Reading an antibody's grip on acylphosphatase, one replacement at a time

The target is acylphosphatase from Lactobacillales, a small enzyme that hydrolyses acyl phosphates. The chain shown may be one domain of it.

Target sequence: MKHLSINVDGLVQGVGFRYSTLQVAVELGVTGTVRNELDGSVSIEAEAPQKELYIFLNRVKSSPSPFGKVRKLDYTFSDDLQHYKKFTVIG

The binder is an antibody Fv, made of a heavy and a light variable domain.

Starting antibody, heavy then light: VH: DVKLVESGGGLVKPGGSLKLSCAASGFTISNYMMSWVRQTPEKRLEWVAIIAQDARYKYYSDSVKGRFTISRDNAKNTLYLQMSSLKSEDTAMYYCTRNHPAEKDGLGLEYWGQGTSVTVSS VL: DIQMTQSPASLSASVGETVTITCRASGNISFFLAWYQQKQGKSPQLLVYNTNNLADGVPSRFSGSGSGTQYSLKINSLQPEDFGSYYCQHYFTRQLTFGGGTKLEIK

This is the structural model for those sequences.
């Protein structure tokens, strides 16, 4: 189990990005959160085994929404687990 | 009040051109994806085109790709549809539509104008 | 392209009855589905988005459900103002296809 933090910049708000990210997380058994940020970016916190997290990261990088465009993606892995029970859109 | 008003429809011969306009009021279109949807005489709904908030990305149904161009002028709060090489199957009521705001996180067509009629006939 | 098959094409029901309209997608659309109502002589109006979220101002007697390729709109306790046409639409791909519609007539 690892923790993955992602910040995504681009055309990522108002395009179904968070809902699409939620659907990808459910498919992969990833828990965590996704939210819109005031600066127009999207922040994701994700927890799963490392293999699933790399699959998840690649799906986010390519935009899970057909209308989204990811221009910049920053991410960090850690062992500091928050122990999320599900994947939630929080803001 | 959110309001979308389409104009520019009319009767045109096959192969002709029309430009549709949609004037928006009560909101700023720059914050929304916008779409054109048409309703045929048989009452079928057909999506035509969608344009991103900043106009960089535009997508078309296969039935109109190469013939129609969606555009927006965010300063004038107006959406456009340039139609060329018109065919009889393009005969329809054309609706301007607004997608959900970012907060709803969906792509439902939340607001619809009253439509402008396009008839393509010899 | 994903095709939407909507059924029934027409339906008659009495005030107070419960009705269900269905849409079948030719491929998985993963909950990316909306429902619209169009009353005679009016523009369509959004009822439901993302399968089961009611649009603002839509009465709670409307509900959406489904997953994968099978989706439904249910109207409990049908009211006279509910007659008209109903359309589903997916937005899982860049071809945003509508179903063929269901005409609901009140007896």
């Amino acid at each position: 189990m690892k923790h993955l933090s992602i910040n995504v910049d681009g055309l990522v708000q108002g395009v179904g990005f968070r809902y699409s990210t939620l659907q990808v997380a459910v498919e992969l058994g990833v828990t965590g959160t996704v939210r819109n940020e005031l600066d127009g970016s999207v922040s994701i916190e994700a927890e799963a085994p490392q293999k699933e997290l790399y699959i998840f990261l690649n799906r986010v990088k390519s935009s899970p929404s057909p209308f989204g465009k990811v221009r910049k993606l920053d991410y960090t892995f850690s062992d500091d687990l928050q122990h999320y029970k599900k994947f939630t859109v929080i803001g | 009040d959110v309001k979308l008003v389409e104009s520019g429809g009319g009767l045109v011969k096959p192969g002709g051109s029309l430009k549709l306009s949609c004037a928006a009021s009560g909101f700023t279109i720059s914050n929304y994806m916008m779409s054109w949807v048409r309703q045929t005489p048989e009452k079928r709904l057909e999506w035509v085109a969608i344009i991103a908030q900043d106009a960089r990305y535009k997508y078309y149904s296969d039935s109109v790709k190469g013939r129609f161009t969606i555009s927006r002028d965010n300063a004038k709060n107006t959406l456009y549809l340039q139609m060329s090489s018109l065919k009889s199957e393009d005969t329809a009521m054309y609706y301007c539509t607004r997608n959900h705001p970012a907060e709803k996180d969906g792509l439902g067509l939340e607001y619809w104008g009253q439509g402008t009629s396009v008839t393509v006939s010899s | 392209d994903i095709q939407m098959t909507q059924s029934p094409a027409s339906l008659s029901a009495s005030v107070g009855e419960t009705v269900t309209i269905t849409c079948r997608a030719s491929g998985n659309i993963s909950f990316f589905l909306a429902w619209y109502q169009q009353k005679q002589g009016k523009s369509p109006q959004l009822l439901v988005y993302n399968t089961n979220n009611l649009a603002d101002g839509v009465p709670s007697r409307f509900s959406g459900s489904g997953s994968g390729t099978q989706y439904s709109l249910k109207i409990n306790s049908l009211q006279p103002e509910d007659f008209g046409s109903y359309y589903c639409q997916h937005y899982f791909t860049r071809q945003l296809t509508f179903g063929g519609g269901t005409k609901l007539e009140i007896k």

Residues are numbered sequentially along each chain as shown, not by an antibody numbering scheme. Every structure and every change in binding described here came from a prediction model; nothing was measured at the bench.

In the modelled starting complex, the antibody covers a compact patch of the target. Its center is greasy: target V15, in a loop, and target F67, in another, meet heavy M33, I50, Y59 and L107 and light L96. To one side, a helix offers target R18, Y19, S20 and Q23. Heavy D105 bonds and pairs with R18, while light F31, F32 and N50 lie against Y19. On the other side, strands present target L11, K69 and R71, the last two positively charged. Heavy Y57 touches L11 and K69, and heavy D54 forms a salt bridge with R71.

Each trial made one or two replacements in the best design so far, which at first was the starting antibody. A variant predicted to bind better became the new best; otherwise the best stayed as it was.

Trial 1. The replacements were heavy Y57N + heavy Y59F, both in CDR-H2. Y57 lay against target L11 and K69, and Y59 against target F67. Against the target, Y57N + Y59F was predicted to make for an essentially unchanged binder, so the best design so far stayed in place. N57 kept its contact with L11 but lost the one with K69, while F59 still covered F67. Phenylalanine keeps tyrosine's aromatic ring and loses only the hydroxyl, which probably explains why position 59 held its contact.

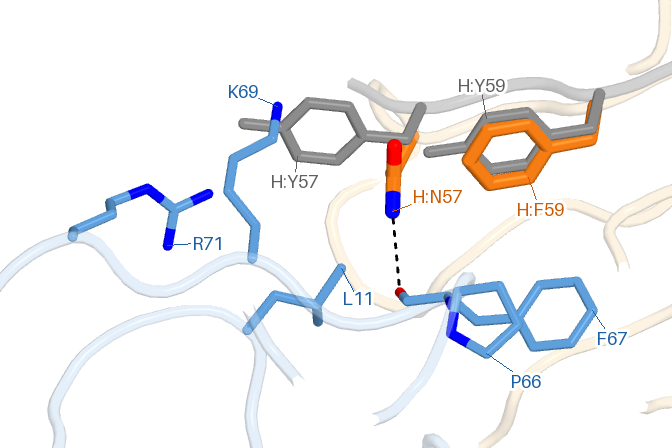
Heavy Y57N and Y59F beside target L11, P66, F67, K69 and R71, with the old side chains in gray, the new ones in orange and the target's residues in blue. Dashes in these pictures mark polar contacts in a single prediction; the description keeps to bonds found in a majority of the models.

Trial 2. The replacements were heavy D54S + heavy Y57S, again in CDR-H2. D54 made a salt bridge with target R71, and Y57 touched L11 and K69. For the binder in complex with the target, the D54S + Y57S variant was predicted to be an affinity-reducing change, and it was not kept. S57 formed a hydrogen bond to K69, but S54 had no steady contact with the target. Serine carries no charge, so the lost pairing with R71 is a likely part of the cost, though the two replacements can't be separated here.

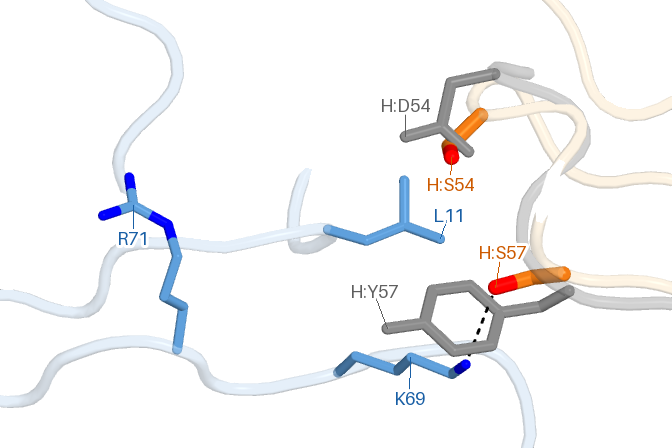
Heavy Y57S and D54S beside target L11, K69 and R71.

Trial 3. The replacements were heavy D105R, in CDR-H3, + light F31L, in CDR-L1. The side chain of D105 bonded to the backbone of target R18 and Y19 and formed a salt bridge with R18; light F31 lay against Y19 and Q23. The D105R + F31L variant of the binder was predicted to lose affinity, and by a large margin, so the earlier design stood. The model could not place either new residue reliably, which leaves no contacts to interpret. Arginine at 105 would set positive charge against the positive R18, a plausible source of trouble.

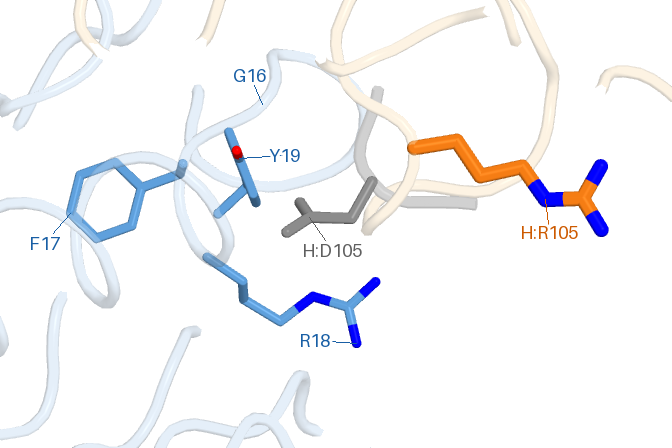
Heavy D105R beside target G16, F17, R18 and Y19.

Trial 4. The replacements were light N50S, in CDR-L2, + light L96S, in CDR-L3. N50 rested on target Y19, and L96 on target F67. The N50S + L96S variant was scored against the best design so far, and its predicted binding was judged worse; it was dropped. S50 still touched Y19, but S96 had no steady contact, and light F31 and F32 both drew away from Y19. A new hydrogen bond from light S30 to target E27 did not make up the difference. Serine is small and polar, so it is probably a poor substitute for leucine against a greasy residue like F67.

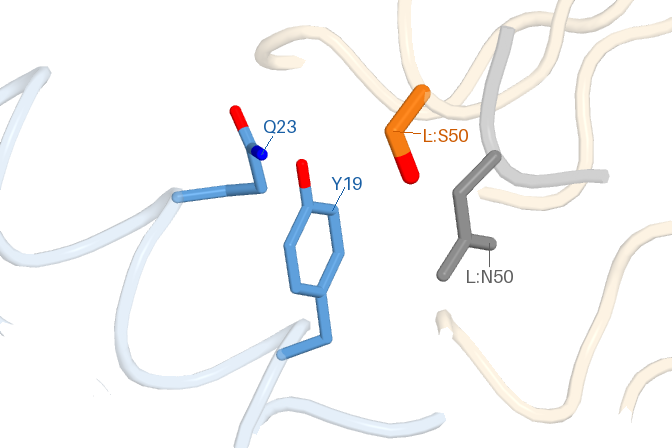
Light N50S beside target Y19 and Q23.

Trial 5. The replacements were heavy A102E + heavy D105N, both in CDR-H3. A102 touched target Q13, and its backbone bonded to R18; D105 held R18 and Y19 as described above. Against the target, A102E + D105N was predicted to make for a binder of about the same strength, so the best design did not change. N105 still touched R18 and Y19 and bonded to the backbone of Y19, but its salt bridge was gone. E102 formed one with R18 instead, along with hydrogen bonds to N36 and to the backbone of G14. The negative charge had in effect moved from 105 to 102, which may be why the pair broke even.

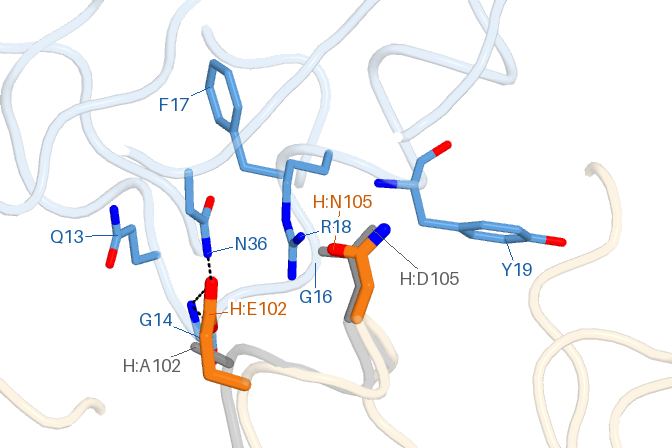
Heavy D105N and A102E beside target Q13, G14, G16, F17, R18, Y19 and N36.

Trial 6. The replacement was light R94P, in CDR-L3. The side chain of R94 bonded to the backbone of target P66 and lay against that residue, with its positive charge uncomfortably near K69. For the binder in complex with the target, the R94P variant was predicted to be an affinity-neutral change, and the best design so far was retained. P94 lay against F67 instead, and heavy D105 gained a bond to the backbone of G16 while easing off Y19. Proline gives up the hydrogen bond but also removes a charge that K69 would repel, and the two effects may cancel.

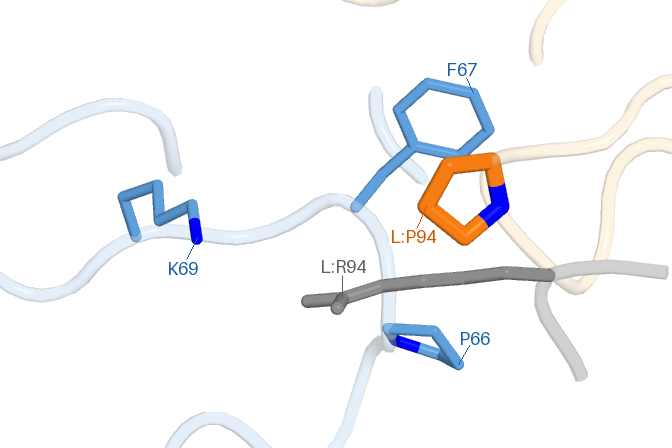
Light R94P beside target P66, F67 and K69.

Trial 7. The replacements were heavy P101G, in CDR-H3, + light F92G, in CDR-L3. P101 had no steady contact with the target, and F92 only grazed target P66. The P101G + F92G variant of the binder was predicted to gain affinity, and it became the new best. Neither glycine did more than graze the target. The changes were next door: the backbone of heavy A102 now bonded to N36 as well, and the side chain of D105 reached the backbone of G16 and F17. Glycine is smaller and less rigid than proline, which may have let this loop settle closer, but the trial does not show which replacement mattered.

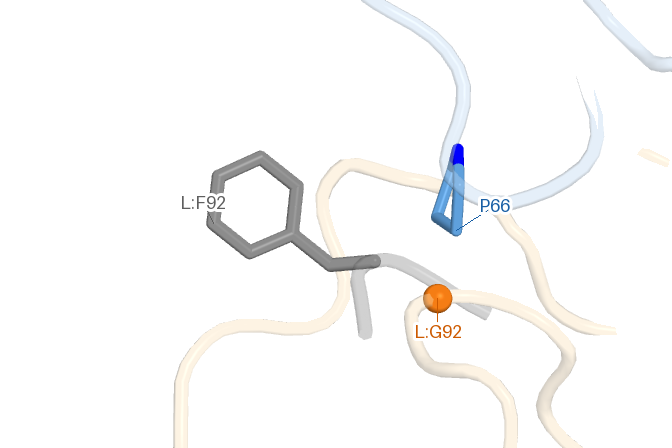
Light F92G beside target P66.

Trial 8. The replacements were heavy A102K + light R94H. In the new best, A102 touched target Q13 and its backbone bonded to R18 and N36; R94 bonded to the backbone of P66 and lay against F67. The A102K + R94H variant was scored against the best design so far, and its predicted binding was judged equivalent, so it was not carried forward. K102 kept all of A102's contacts, and H94 kept the bond to P66 while touching both P66 and F67. The bonds at 102 come from the backbone, so a different side chain probably matters little to them.

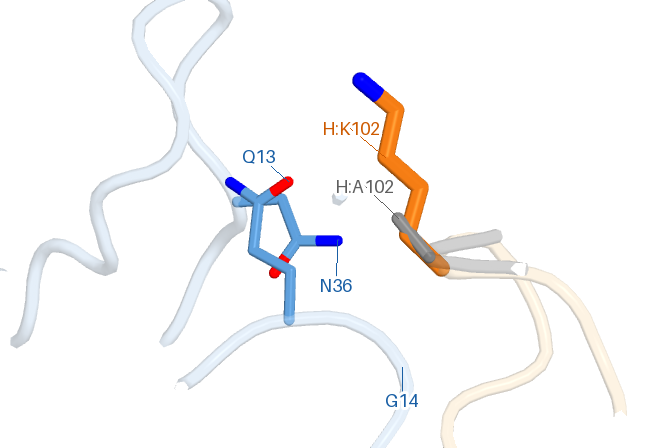
Heavy A102K beside target Q13, G14 and N36.

Trial 9. The replacements were heavy Y57W + light F31Y. Y57 touched target L11 and K69, and F31 touched Y19 and Q23. Against the target, Y57W + F31Y was predicted to make for a worse binder, and it was set aside. Y31 kept both of its contacts, while W57 kept K69 but lost L11. That is a small change, and the contacts do not fully explain the result; tryptophan's extra bulk at 57 is one possible cause.

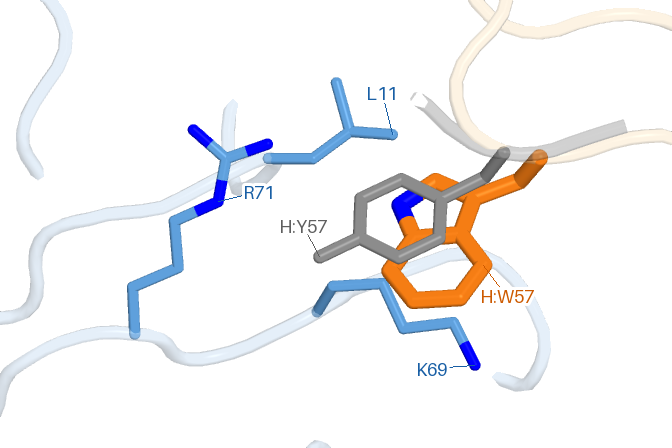
Heavy Y57W beside target L11, K69 and R71.

Trial 10. The replacements were heavy M33V, in CDR-H1, + heavy L107W, in CDR-H3. Both old residues lay against target V15 and F67, at the greasy center. For the binder in complex with the target, the M33V + L107W variant was predicted to be an affinity-reducing change, so the previous best remained. W107 still covered V15 and F67, but V33 made only glancing contact, and heavy D105 lost its bonds to the backbone of G16 and F17. Valine is smaller than methionine and may leave the center underfilled, though the larger tryptophan could equally have disturbed the loop.

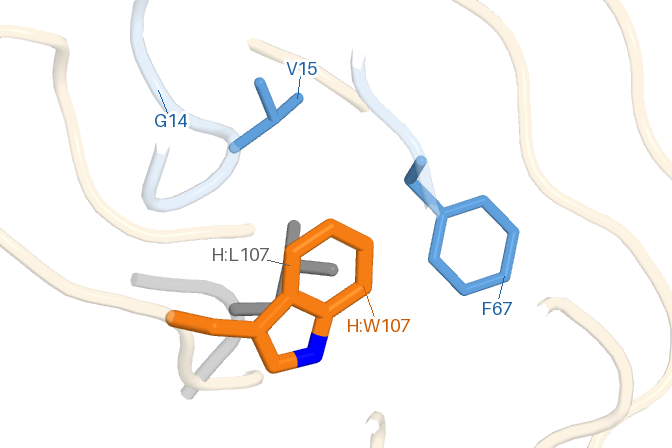
Heavy L107W beside target G14, V15 and F67.

Trial 11. The replacements were heavy D54N + light S30I. In this model of the best design, D54 had no steady contact, unlike in the starting complex, and S30 only grazed target Y19 and Q23. The D54N + S30I variant of the binder was predicted to lose affinity, and it was rejected. N54 still had no steady contact, and I30 grazed Y19 and P64. The visible loss was elsewhere, in the salt bridge between heavy D105 and target R18. The contacts at the replaced positions do not explain the drop, but removing a negative charge near the positive R71 may have contributed.

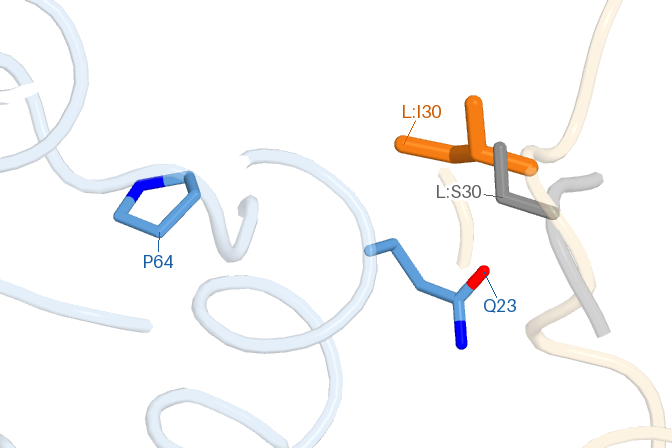
Light S30I beside target Q23 and P64.

Trial 12. The replacement was light F31L, this time alone. F31 lay against target Y19 and Q23. The F31L variant was scored against the best design so far, and its predicted binding was judged equivalent, so F31 stayed. L31 kept Y19 and let go of Q23. Leucine is still greasy enough to cover Y19, which is probably what counts most here. The result also suggests that F31L was not the main problem in trial 3, although the surrounding design had since changed.

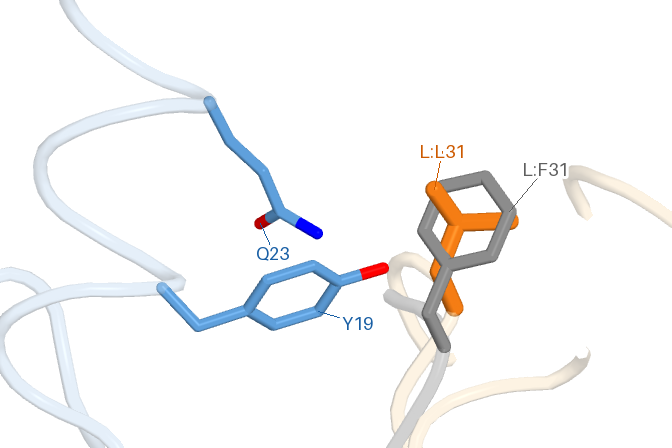
Light F31L beside target Y19 and Q23.

Trial 13. The replacements were heavy D105N + heavy G106S, neighbors in CDR-H3. The side chain of D105 now bonded to the backbone of target G16, F17, R18 and Y19 and formed the salt bridge with R18; G106 only grazed G14. Against the target, D105N + G106S was predicted to make for a far worse binder, and the best design so far was left alone. The model gave no reliable placement for either residue. Asparagine cannot supply the charge that R18 pairs with, and here, unlike in trial 5, there was no glutamate at 102 to supply it. G106S may share the blame.

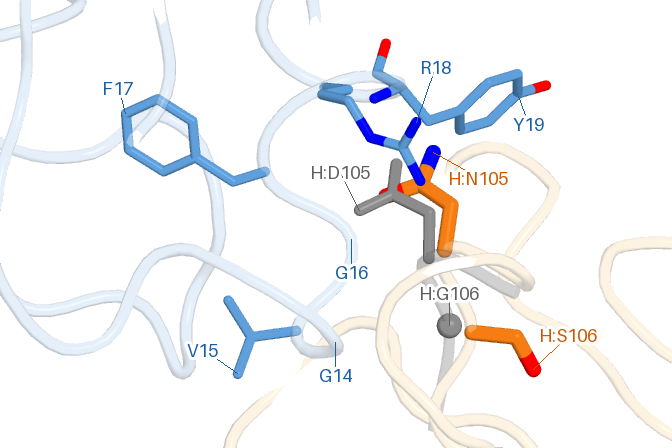
Heavy D105N and G106S beside target G14, V15, G16, F17, R18 and Y19.

Trial 14. The replacement was heavy L107K. L107 lay against target V15 and F67. For the binder in complex with the target, the L107K variant was predicted to be an affinity-neutral change, and leucine was kept. K107 left both greasy residues and touched G16, while the backbone of D105 gained a bond with the backbone of G16 and light R94 lost its contact with F67. The new bond may have offset the lost greasy contact.

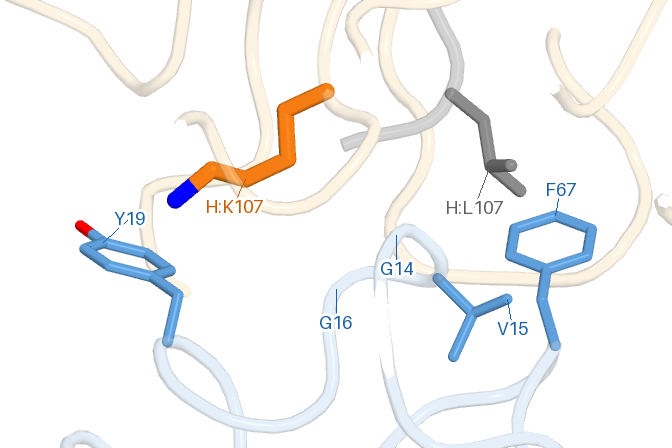
Heavy L107K beside target G14, V15, G16, Y19 and F67.

Trial 15. The replacements were light F31W + light L96I. F31 touched target Y19 and Q23, and L96 touched F67. The F31W + L96I variant of the binder was predicted to keep its affinity, so no replacement was carried forward. W31 and I96 kept the same contacts as the residues they replaced. One aromatic stood in for another, and one greasy side chain for another, which fits the lack of change.

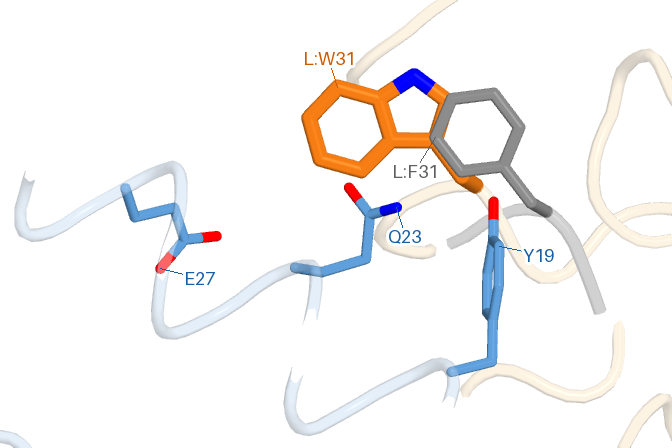
Light F31W beside target Y19, Q23 and E27.

Trial 16. The replacements were heavy A52L, in CDR-H2, + heavy A102K, in CDR-H3. A52 only grazed target L11; A102 touched Q13, and its backbone bonded to R18 and N36. The A52L + A102K variant was scored against the best design so far, and its predicted binding was judged better, making it the new best. L52 lay firmly against L11 and F67, and neighboring Q53 also touched L11 and bonded to the backbone of G14. K102 kept Q13 and R18 but not N36. Leucine's larger greasy side chain suits L11 and F67, and A102K had changed little in trial 8, so A52L is the likelier source of the gain, though not a proven one.

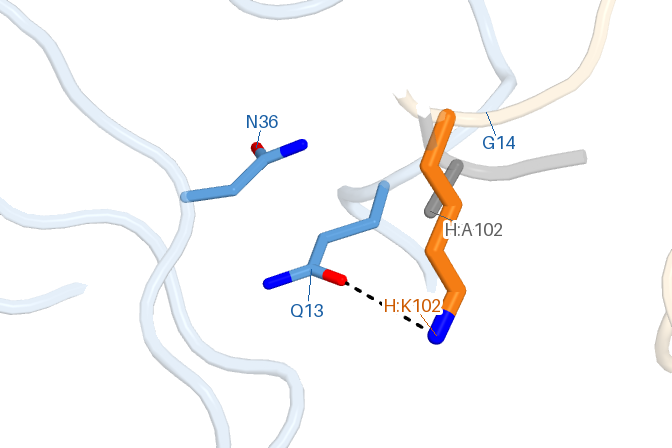
Heavy A102K beside target Q13, G14 and N36.

Trial 17. The replacement was light G92F, in CDR-L3. G92 only grazed target P66. Against the target, G92F was predicted to make for a better binder, and it was carried forward. F92 grazed P66 just as glycine had, so the contacts do not explain the improvement. This put back the residue the starting antibody had, which hints that the gain in trial 7 owed more to heavy P101G than to light F92G.

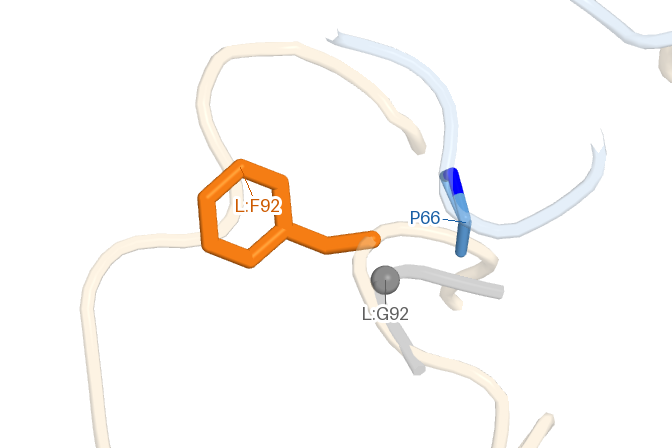
Light G92F beside target P66.

The variant from trial 17 was the overall best, and it was predicted to bind far better than the starting antibody. It differs from the start by heavy A52L, P101G and A102K.

Final antibody, heavy then light: VH: DVKLVESGGGLVKPGGSLKLSCAASGFTISNYMMSWVRQTPEKRLEWVAIILQDARYKYYSDSVKGRFTISRDNAKNTLYLQMSSLKSEDTAMYYCTRNHGKEKDGLGLEYWGQGTSVTVSS VL: DIQMTQSPASLSASVGETVTITCRASGNISFFLAWYQQKQGKSPQLLVYNTNNLADGVPSRFSGSGSGTQYSLKINSLQPEDFGSYYCQHYFTRQLTFGGGTKLEIK

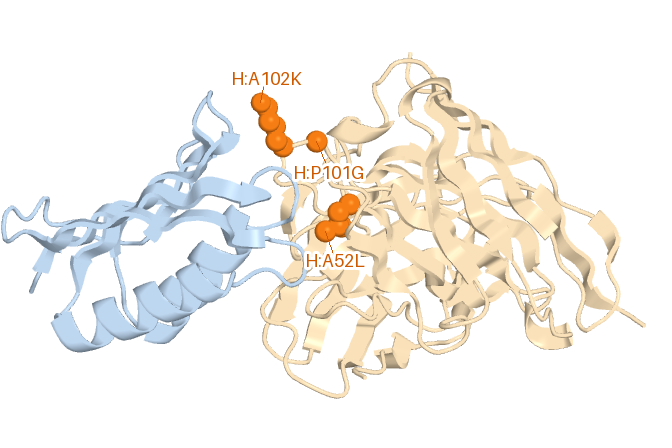
The whole final complex, with the target in pale blue, the binder in pale orange and the side chains that differ from the start as orange spheres.

What does this target want from a binder? The predictions favor a greasy center, a negative charge on each side and an aromatic or greasy cover over the helix.

At the center, target L11, V15 and F67 favor greasy side chains of good size. Heavy M33, I50, L52 and Y59 and light L96 fill this role in the final model. Isoleucine appeared acceptable at light 96, while serine there and valine at heavy 33 appeared only in pairs that did worse. Heavy 107 was more forgiving than its place suggests: lysine held even, and tryptophan was tried only in a losing pair.

The clearest charge requirement is at heavy 105, where aspartate pairs with target R18 and bonds to the backbone around it. Arginine there came with a large predicted loss, and asparagine held up only alongside glutamate at heavy 102. Heavy 54 also seems to favor aspartate, near target R71, since both uncharged replacements came in pairs that did worse. Heavy 102 itself accepted glutamate or lysine.

Over target Y19, light 31 tolerated phenylalanine, leucine and tryptophan. Light 94 tolerated arginine, histidine and proline, so its hydrogen bond to P66 seems useful rather than essential. At heavy 57 the picture is mixed: asparagine held even in its pair, while serine and tryptophan were each in a losing one.

Finally, residues that hardly touch the target can still matter. Glycine at heavy 101 and phenylalanine at light 92 both belong to the best predicted design, though neither makes much contact. The predictions advise against putting positive charge beside R18, giving up the negative charge at 105 without a replacement nearby, or trading greasy bulk at the center for small polar side chains.